Antibody variants against a Selenomonadales helix-turn-helix protein

A phenylalanine in the target's C-terminal loop sat between the antibody's two chains, touched by side chains from both. The target was a helix-turn-helix protein from Selenomonadales, possibly one domain of a longer chain, and the binder was an antibody Fv. All structures and binding effects described here were computed, and none was measured.

Target sequence: MTFGQNLRGIRQAKKFSQTKLFQKTGFPQTTISDWENDKYFPNIIEAQKLARALHVKISTLLKDTFQFPKNEVA

Starting design: VH: EVQLVQSGAEVKKPGASVKVSCKASGFTITDSYIHWVRQRPGQGLEWIGWIYAKKGSMMFDPKFQGKARITVDASISTAYLELSRLRSDDTAVYYCSRILGKYWGQGTLVTVSS VL: AVVMTQTPLSLPVTLGQPASISCKSSQSLDIGNLKTYLNWFQQRPGQSPKRLIYLISKRDSGVPDRFSGSGSGTDFTLKISRVEAEDLGVYYCWQLLLGQGTFGQGTKLEIK

Here is the predicted structure of the unmutated complex.
Amino acid sequence: MTFGQNLRGIRQAKKFSQTKLFQKTGFPQTTISDWENDKYFPNIIEAQKLARALHVKISTLLKDTFQFPKNEVA
Amino acid sequence: EVQLVQSGAEVKKPGASVKVSCKASGFTITDSYIHWVRQRPGQGLEWIGWIYAKKGSMMFDPKFQGKARITVDASISTAYLELSRLRSDDTAVYYCSRILGKYWGQGTLVTVSS
Amino acid sequence: AVVMTQTPLSLPVTLGQPASISCKSSQSLDIGNLKTYLNWFQQRPGQSPKRLIYLISKRDSGVPDRFSGSGSGTDFTLKISRVEAEDLGVYYCWQLLLGQGTFGQGTKLEIK
Repeated sequence: MTFGQNLRGIRQAKKFSQTKLFQKTGFPQTTISDWENDKYFPNIIEAQKLARALHVKISTLLKDTFQFPKNEVA
Repeated sequence: EVQLVQSGAEVKKPGASVKVSCKASGFTITDSYIHWVRQRPGQGLEWIGWIYAKKGSMMFDPKFQGKARITVDASISTAYLELSRLRSDDTAVYYCSRILGKYWGQGTLVTVSS
Repeated sequence: AVVMTQTPLSLPVTLGQPASISCKSSQSLDIGNLKTYLNWFQQRPGQSPKRLIYLISKRDSGVPDRFSGSGSGTDFTLKISRVEAEDLGVYYCWQLLLGQGTFGQGTKLEIK
């Protein structure tokens, strides 16, 4: 599961439109769309703001994201 | 076997652009995260960003967003860093890197002076 | 952005003595049971950086066992048990929380 897929899934489970999430966070709808499509990614401050607005722990928002394959680490 | 070989030194005037190349051998460049890092004279390392061309994904430090562009040409196994609107404080050695800093290019000096 | 603060910025040492370098992050680098990408690099004058430690505590191949890394949360440490002349240079920590990298300022290891 990618970060964008996880963000979209949580947003949809909470019944938030991208517009509602923009209204709660100030992030433009185009920025939210780019994150949900894995084109660009939020920094940690932006991710904390998303988690707070979606009423989830940041660990739930970030699970299984940005874990590099072993051959790209070691 | 794994090598990252960078293009030669560049001298530019303020306002110009520069494109630094990083040629990969010993691996498939599109299957790897390629990072760019700079080091200004007498200063520490600064992370610029990375590209993962297989997925079309990239990430930048916010201060380089809109200033730096990272691309890959898979046909010649080469990554590029392009910097626009150069200023004198962009004078630095620019490095490409792979596998979270396990491999580094030799560095490319970019000098920006009027 | 995550700020990595290294201390000290300059570390004069006597050869054969231990050295310890600290990095502190402005935010916790822990995300539950996920890996923490915190690396240490050495840079000798005129050379590219060399990775010493990855994933907080794992030594790269060919790195002497006098180098060790440790830490969690916001506090990370590189130790050299007995400094040798070849160890002189600048040391950097680097983290990638959410794939976004930040270096510390560097610590210059030099002879007292």

Binder residues carry HC for the heavy chain or LC for the light chain, and unprefixed residues belong to the target. Numbering runs sequentially along each chain and follows no antibody scheme. Each variant was built on the best design so far and compared with it.

The first replacement, HC p.Leu100Val in CDR-H3, was neutral in the calculation. Leucine had rested against Phe68 and Val73, while the shorter valine reached only Phe68. With small contact shifts elsewhere, a compact hydrophobic side chain appeared sufficient. The starting design was kept.

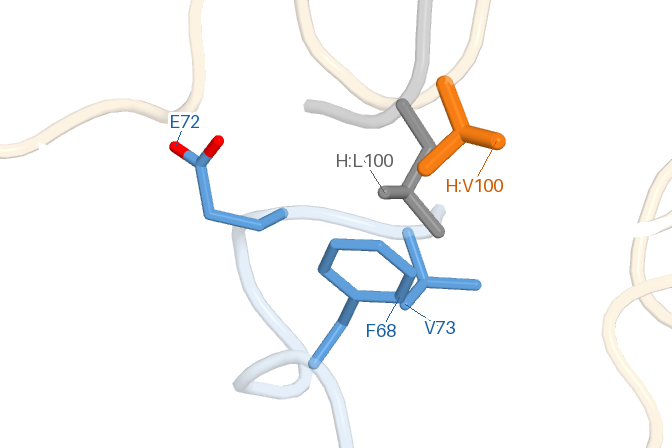
HC p.Leu100Val beside Phe68, Glu72 and Val73, with the old side chain gray, the new one orange and target residues blue. The close-ups each come from a single predicted structure, whose polar contacts are dashed; some don't hold up in repeat predictions, and the text doesn't count them.

In CDR-L3, LC p.Gly99Leu was predicted to stabilize the complex greatly. Glycine had only grazed Phe66 and Phe68, whereas leucine lay against both rings and Gln67, and HC Tyr33 gained contact with Pro69. The side chain probably filled empty space beside the aromatic pair. This became the best design so far.

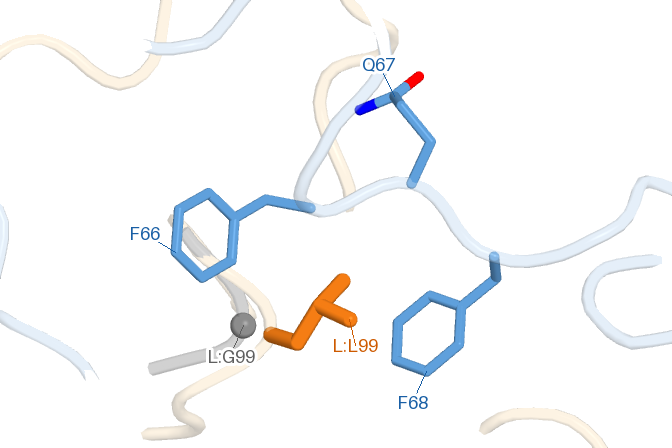
LC p.Gly99Leu with Phe66, Gln67 and Phe68.

HC p.Ser32Pro in CDR-H1 left predicted binding about the same and was not adopted. Serine had hydrogen-bonded to Glu72, which proline, lacking a hydroxyl, merely brushed. That bond seemed to contribute little.

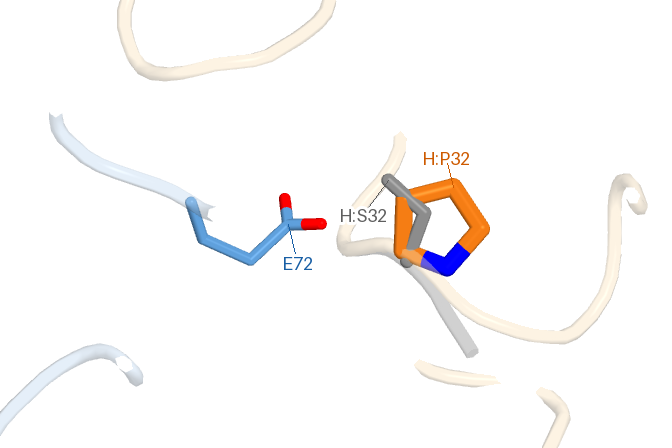
HC p.Ser32Pro with Glu72.

The calculation was indifferent to HC p.Lys35-free chemistry of the ring swap HC p.His35Tyr, also in CDR-H1. The longer tyrosine turned a marginal approach to Phe68 into real contact, but this brought no evident benefit, and histidine stayed.

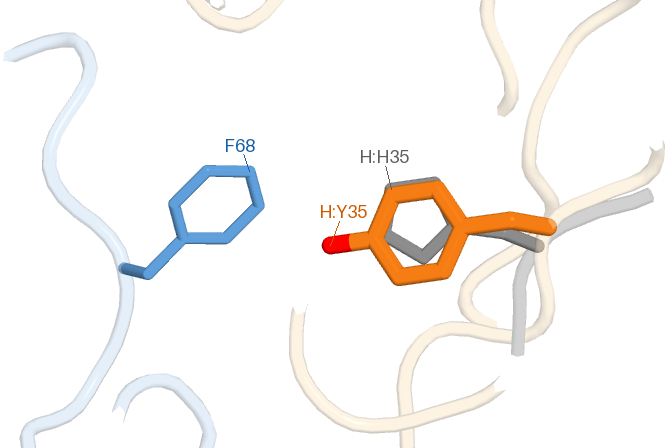
HC p.His35Tyr with Phe68.

LC p.Leu98Phe in CDR-L3 was strongly disfavored by the calculation. Phenylalanine retained leucine's contacts with Asn43, Ile44, Leu62 and Phe66 and added Ala47. However, HC Met59 lost Phe66 and LC Ile31 lost Ser59, suggesting that the rigid ring fitted this hydrophobic patch only by displacing other parts of the interface.

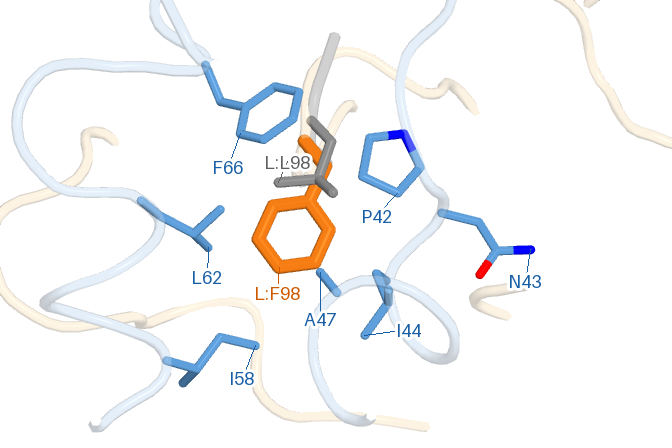
LC p.Leu98Phe among Asn43, Ile44, Ala47, Leu62 and Phe66.

LC p.Asp60Asn in CDR-L2 made no appreciable difference to the prediction and was set aside. Both side chains only skimmed Ala74, so the charge at this peripheral position probably mattered little.

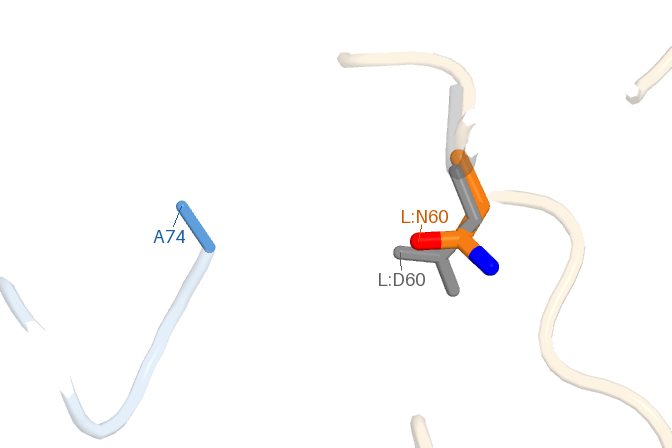
LC p.Asp60Asn with Ala74.

The framework replacement LC p.Tyr54Phe was neither favored nor disfavored by the calculation. Either ring lay against Val73 and Ala74, implying that the hydroxyl was dispensable. Tyrosine remained.

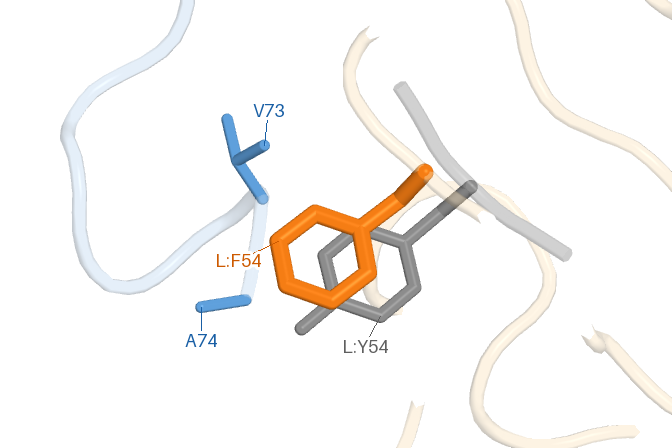
LC p.Tyr54Phe with Val73 and Ala74.

With LC p.Tyr37Phe in CDR-L1, predicted stability hardly moved. The hydrogen bond to the Phe68 backbone disappeared, but the ring still met Gln67, Phe68 and Val73, and that packing apparently sufficed. The replacement was not carried forward.

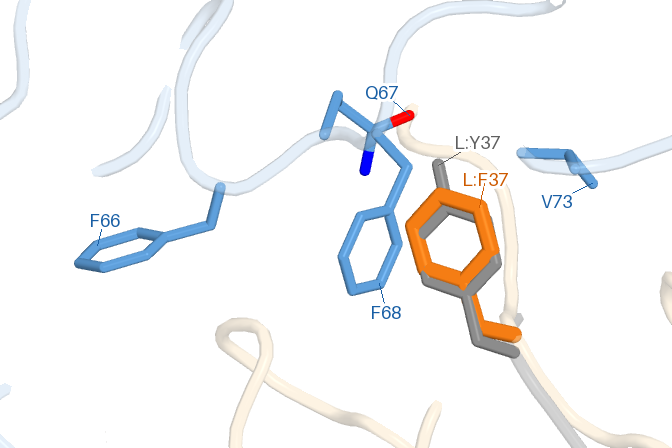
LC p.Tyr37Phe with Gln67, Phe68 and Val73.

LC p.Leu96Trp in CDR-L3 was predicted to destabilize the complex severely. Both residues touched Phe68, but with tryptophan present HC Tyr33 lost Pro69 and Glu72, including its backbone hydrogen bond to the latter. A salt bridge from HC Arg98 to Glu72 and a hydrogen bond from LC Asn33 to Asp64 did not compensate. The bulky indole may have shifted the target loop.

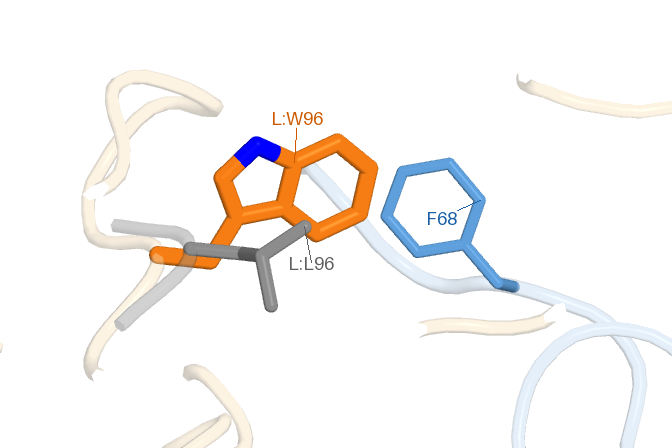
LC p.Leu96Trp with Phe68.

The calculation heavily disfavored HC p.Leu100Lys in CDR-H3. Lysine kept Phe68 and hydrogen-bonded to the Glu72 backbone but gave up Val73. HC Ile99 also lost Val73, and HC Lys102 lost both its packing and its hydrogen bond with Ala74. Since valine had been tolerated without reaching Val73, the likelier problem was a long, charged side chain in a nonpolar spot, unsettling the target's tail.

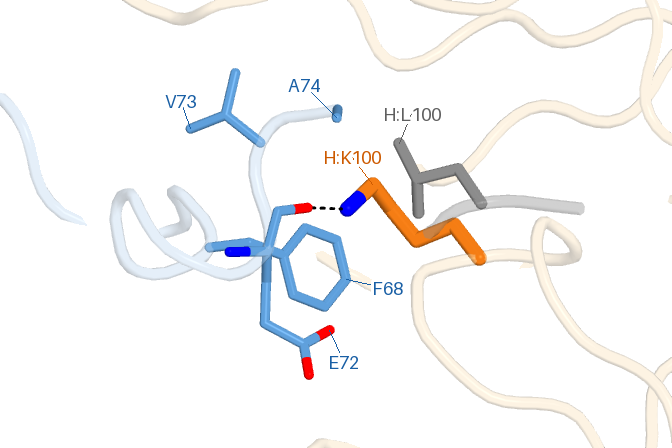
HC p.Leu100Lys with Phe68, Glu72, Val73 and Ala74.

Next door, HC p.Ile99Ser had essentially no computed effect. Isoleucine had leaned on Glu72 and Val73, while serine made only glancing contact with them and Asn71, and LC Arg51 lost its hydrogen bond to the Ala74 backbone. These contacts seemed expendable, though isoleucine was retained.

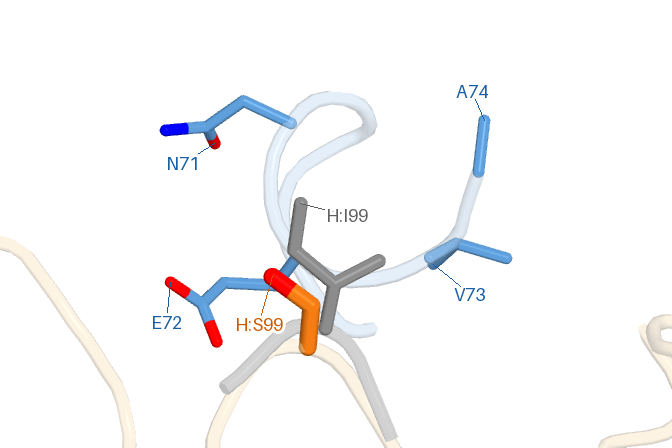
HC p.Ile99Ser with Asn71, Glu72, Val73 and Ala74.

LC p.Leu98Tyr was predicted to destabilize the complex by a wide margin. Tyrosine held Asn43, Ile44 and Leu62 and reached Ala47, but lost Phe66. As with phenylalanine, HC Met59 parted from Phe66 and LC Ile31 from Ser59. The shared pattern pointed to ring size and shape more than to the hydroxyl.

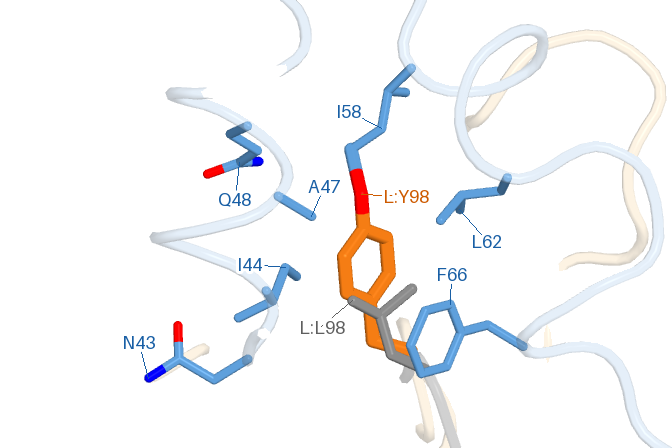
LC p.Leu98Tyr among Asn43, Ile44, Ala47, Leu62 and Phe66.

In CDR-L1, LC p.Ile31Val came out level in the calculation and was not kept. Contact moved from Ser59 and Leu62 to Ile44 and Ile58, and LC Lys35 lost its backbone hydrogen bond to Gln67. This helical surface apparently accepted a small branched side chain in more than one position.

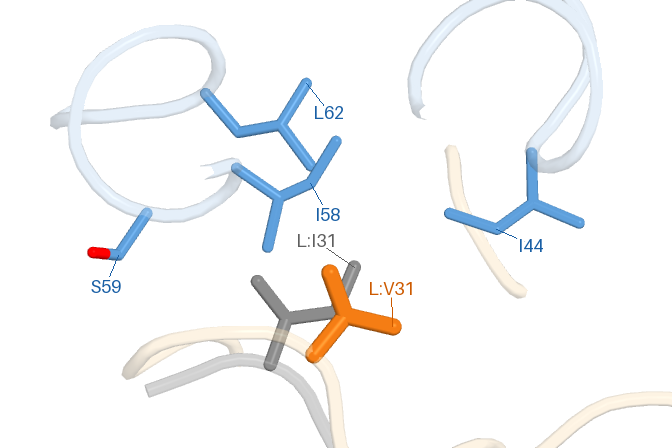
LC p.Ile31Val with Ile44, Ile58, Ser59 and Leu62.

LC p.Leu99Asn left the complex about as stable in the prediction. Asparagine dropped Gln67 but still lay against Phe66 and Phe68. Because a polar residue of similar size matched leucine, the earlier gain over glycine probably reflected filling the space more than hydrophobicity itself. Leucine stayed.

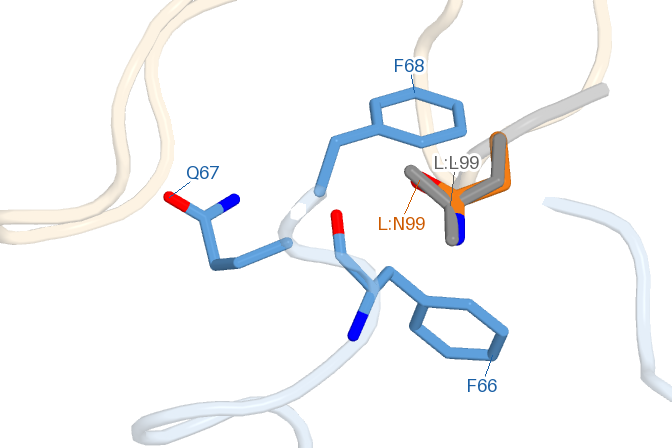
LC p.Leu99Asn with Phe66, Gln67 and Phe68.

HC p.Leu100Tyr was disfavored by the calculation, though less sharply than lysine. Tyrosine preserved contact with Phe68 and Val73, while HC Arg98 gained a salt bridge to Glu72 and LC Gln27 lost Ile44. The contacts did not clearly explain the decline, but the variants at this position together suggested a preference for compact aliphatic residues.

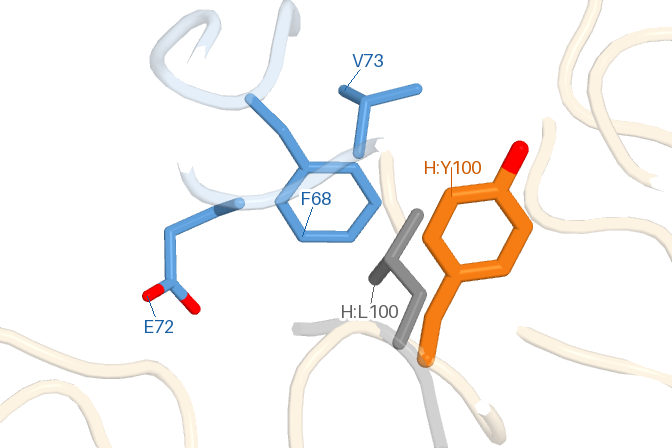
HC p.Leu100Tyr with Phe68, Glu72 and Val73.

For LC p.Leu97Tyr in CDR-L3, the calculation predicted a large destabilization. Tyrosine touched Ile44 as leucine had, but LC Leu98 lost Asn43, LC Gln100 lost its hydrogen bond to the Pro42 backbone, and HC Met59 lost Phe66. The larger residue may have disturbed the seating of the whole loop.

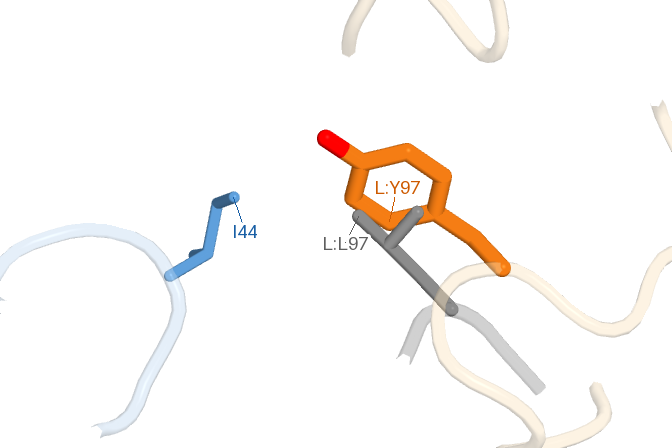
LC p.Leu97Tyr with Ile44.

HC p.Asp31Tyr in CDR-H1 was computed to be neutral and was passed over. Neither residue came more than fleetingly near Glu72, which probably explained why so different a side chain changed so little.

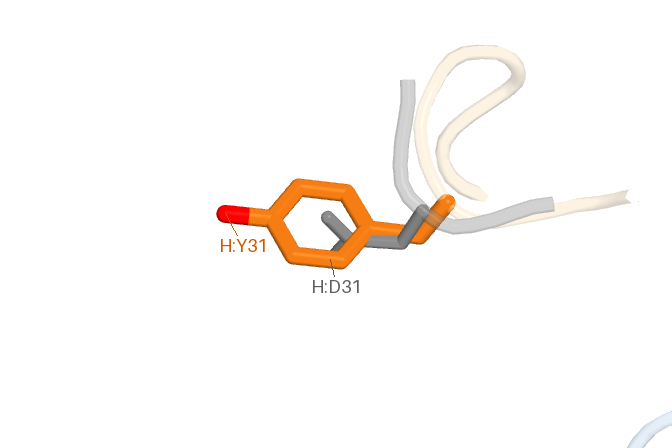
HC p.Asp31Tyr, with no target residue close enough to be drawn.

LC p.Gln100Arg in CDR-L3 was favored by the calculation. Glutamine had hydrogen-bonded to the Pro42 backbone; arginine bonded to the backbones of both Phe41 and Pro42 and lay along Asn43. Its reach and multiple donors probably suited the backbone carbonyls there, outweighing the lost contacts of HC Met59 with Phe66, LC Gln27 with Ile44 and LC Leu98 with Leu62. The replacement was carried forward.

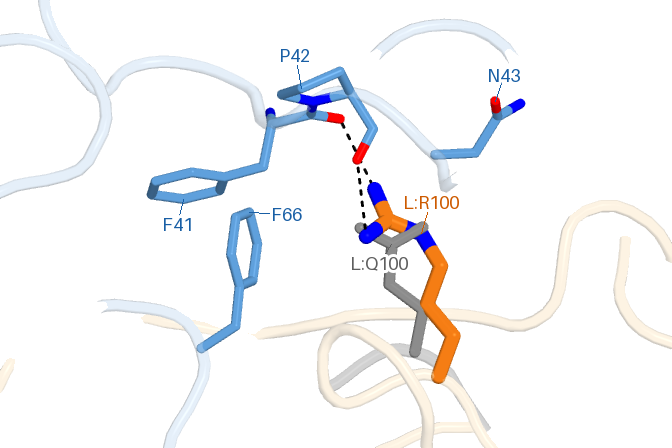
LC p.Gln100Arg with Phe41, Pro42, Asn43 and Phe66.

The best design overall combined LC p.Gly99Leu and LC p.Gln100Arg with an unchanged heavy chain. It was strongly favored over the start by the calculation, and its interface was predicted with confidence.

Final design: VH: EVQLVQSGAEVKKPGASVKVSCKASGFTITDSYIHWVRQRPGQGLEWIGWIYAKKGSMMFDPKFQGKARITVDASISTAYLELSRLRSDDTAVYYCSRILGKYWGQGTLVTVSS VL: AVVMTQTPLSLPVTLGQPASISCKSSQSLDIGNLKTYLNWFQQRPGQSPKRLIYLISKRDSGVPDRFSGSGSGTDFTLKISRVEAEDLGVYYCWQLLLLRGTFGQGTKLEIK

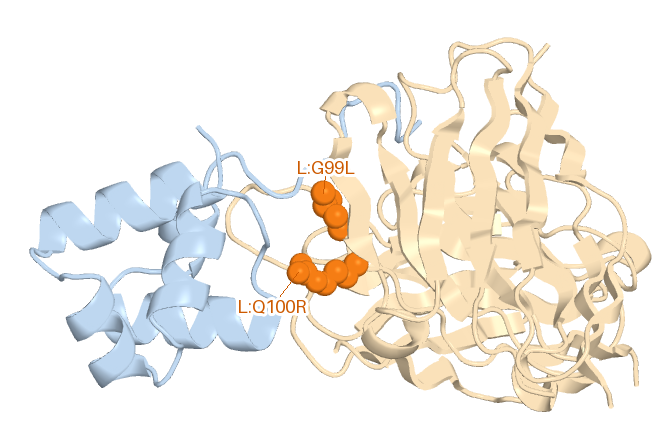
The whole final complex, with the target pale blue, the binder pale orange and side chains differing from the start as orange spheres.

For this target, the predictions favored closely fitted side chains around Phe66, Phe68 and Ile44, supplied largely by CDR-L3. LC 99 needed a medium-sized side chain against the two phenylalanines, with leucine and asparagine serving about equally. LC 100 did better with arginine, a long donor reaching the backbone of Phe41 and Pro42. Leucine was preferred at LC 96, 97 and 98, and leucine or valine at HC 100 beside Phe68. Rings at LC 37 and LC 54 covered Val73 and its neighbors without needing their hydroxyls, while HC 31, 32, 35 and 99 and LC 31 and 60 tolerated the replacements tried. The predictions argued against aromatic bulk at LC 96 to 98 and against lysine or tyrosine at HC 100, even where the new residue kept or added contacts of its own.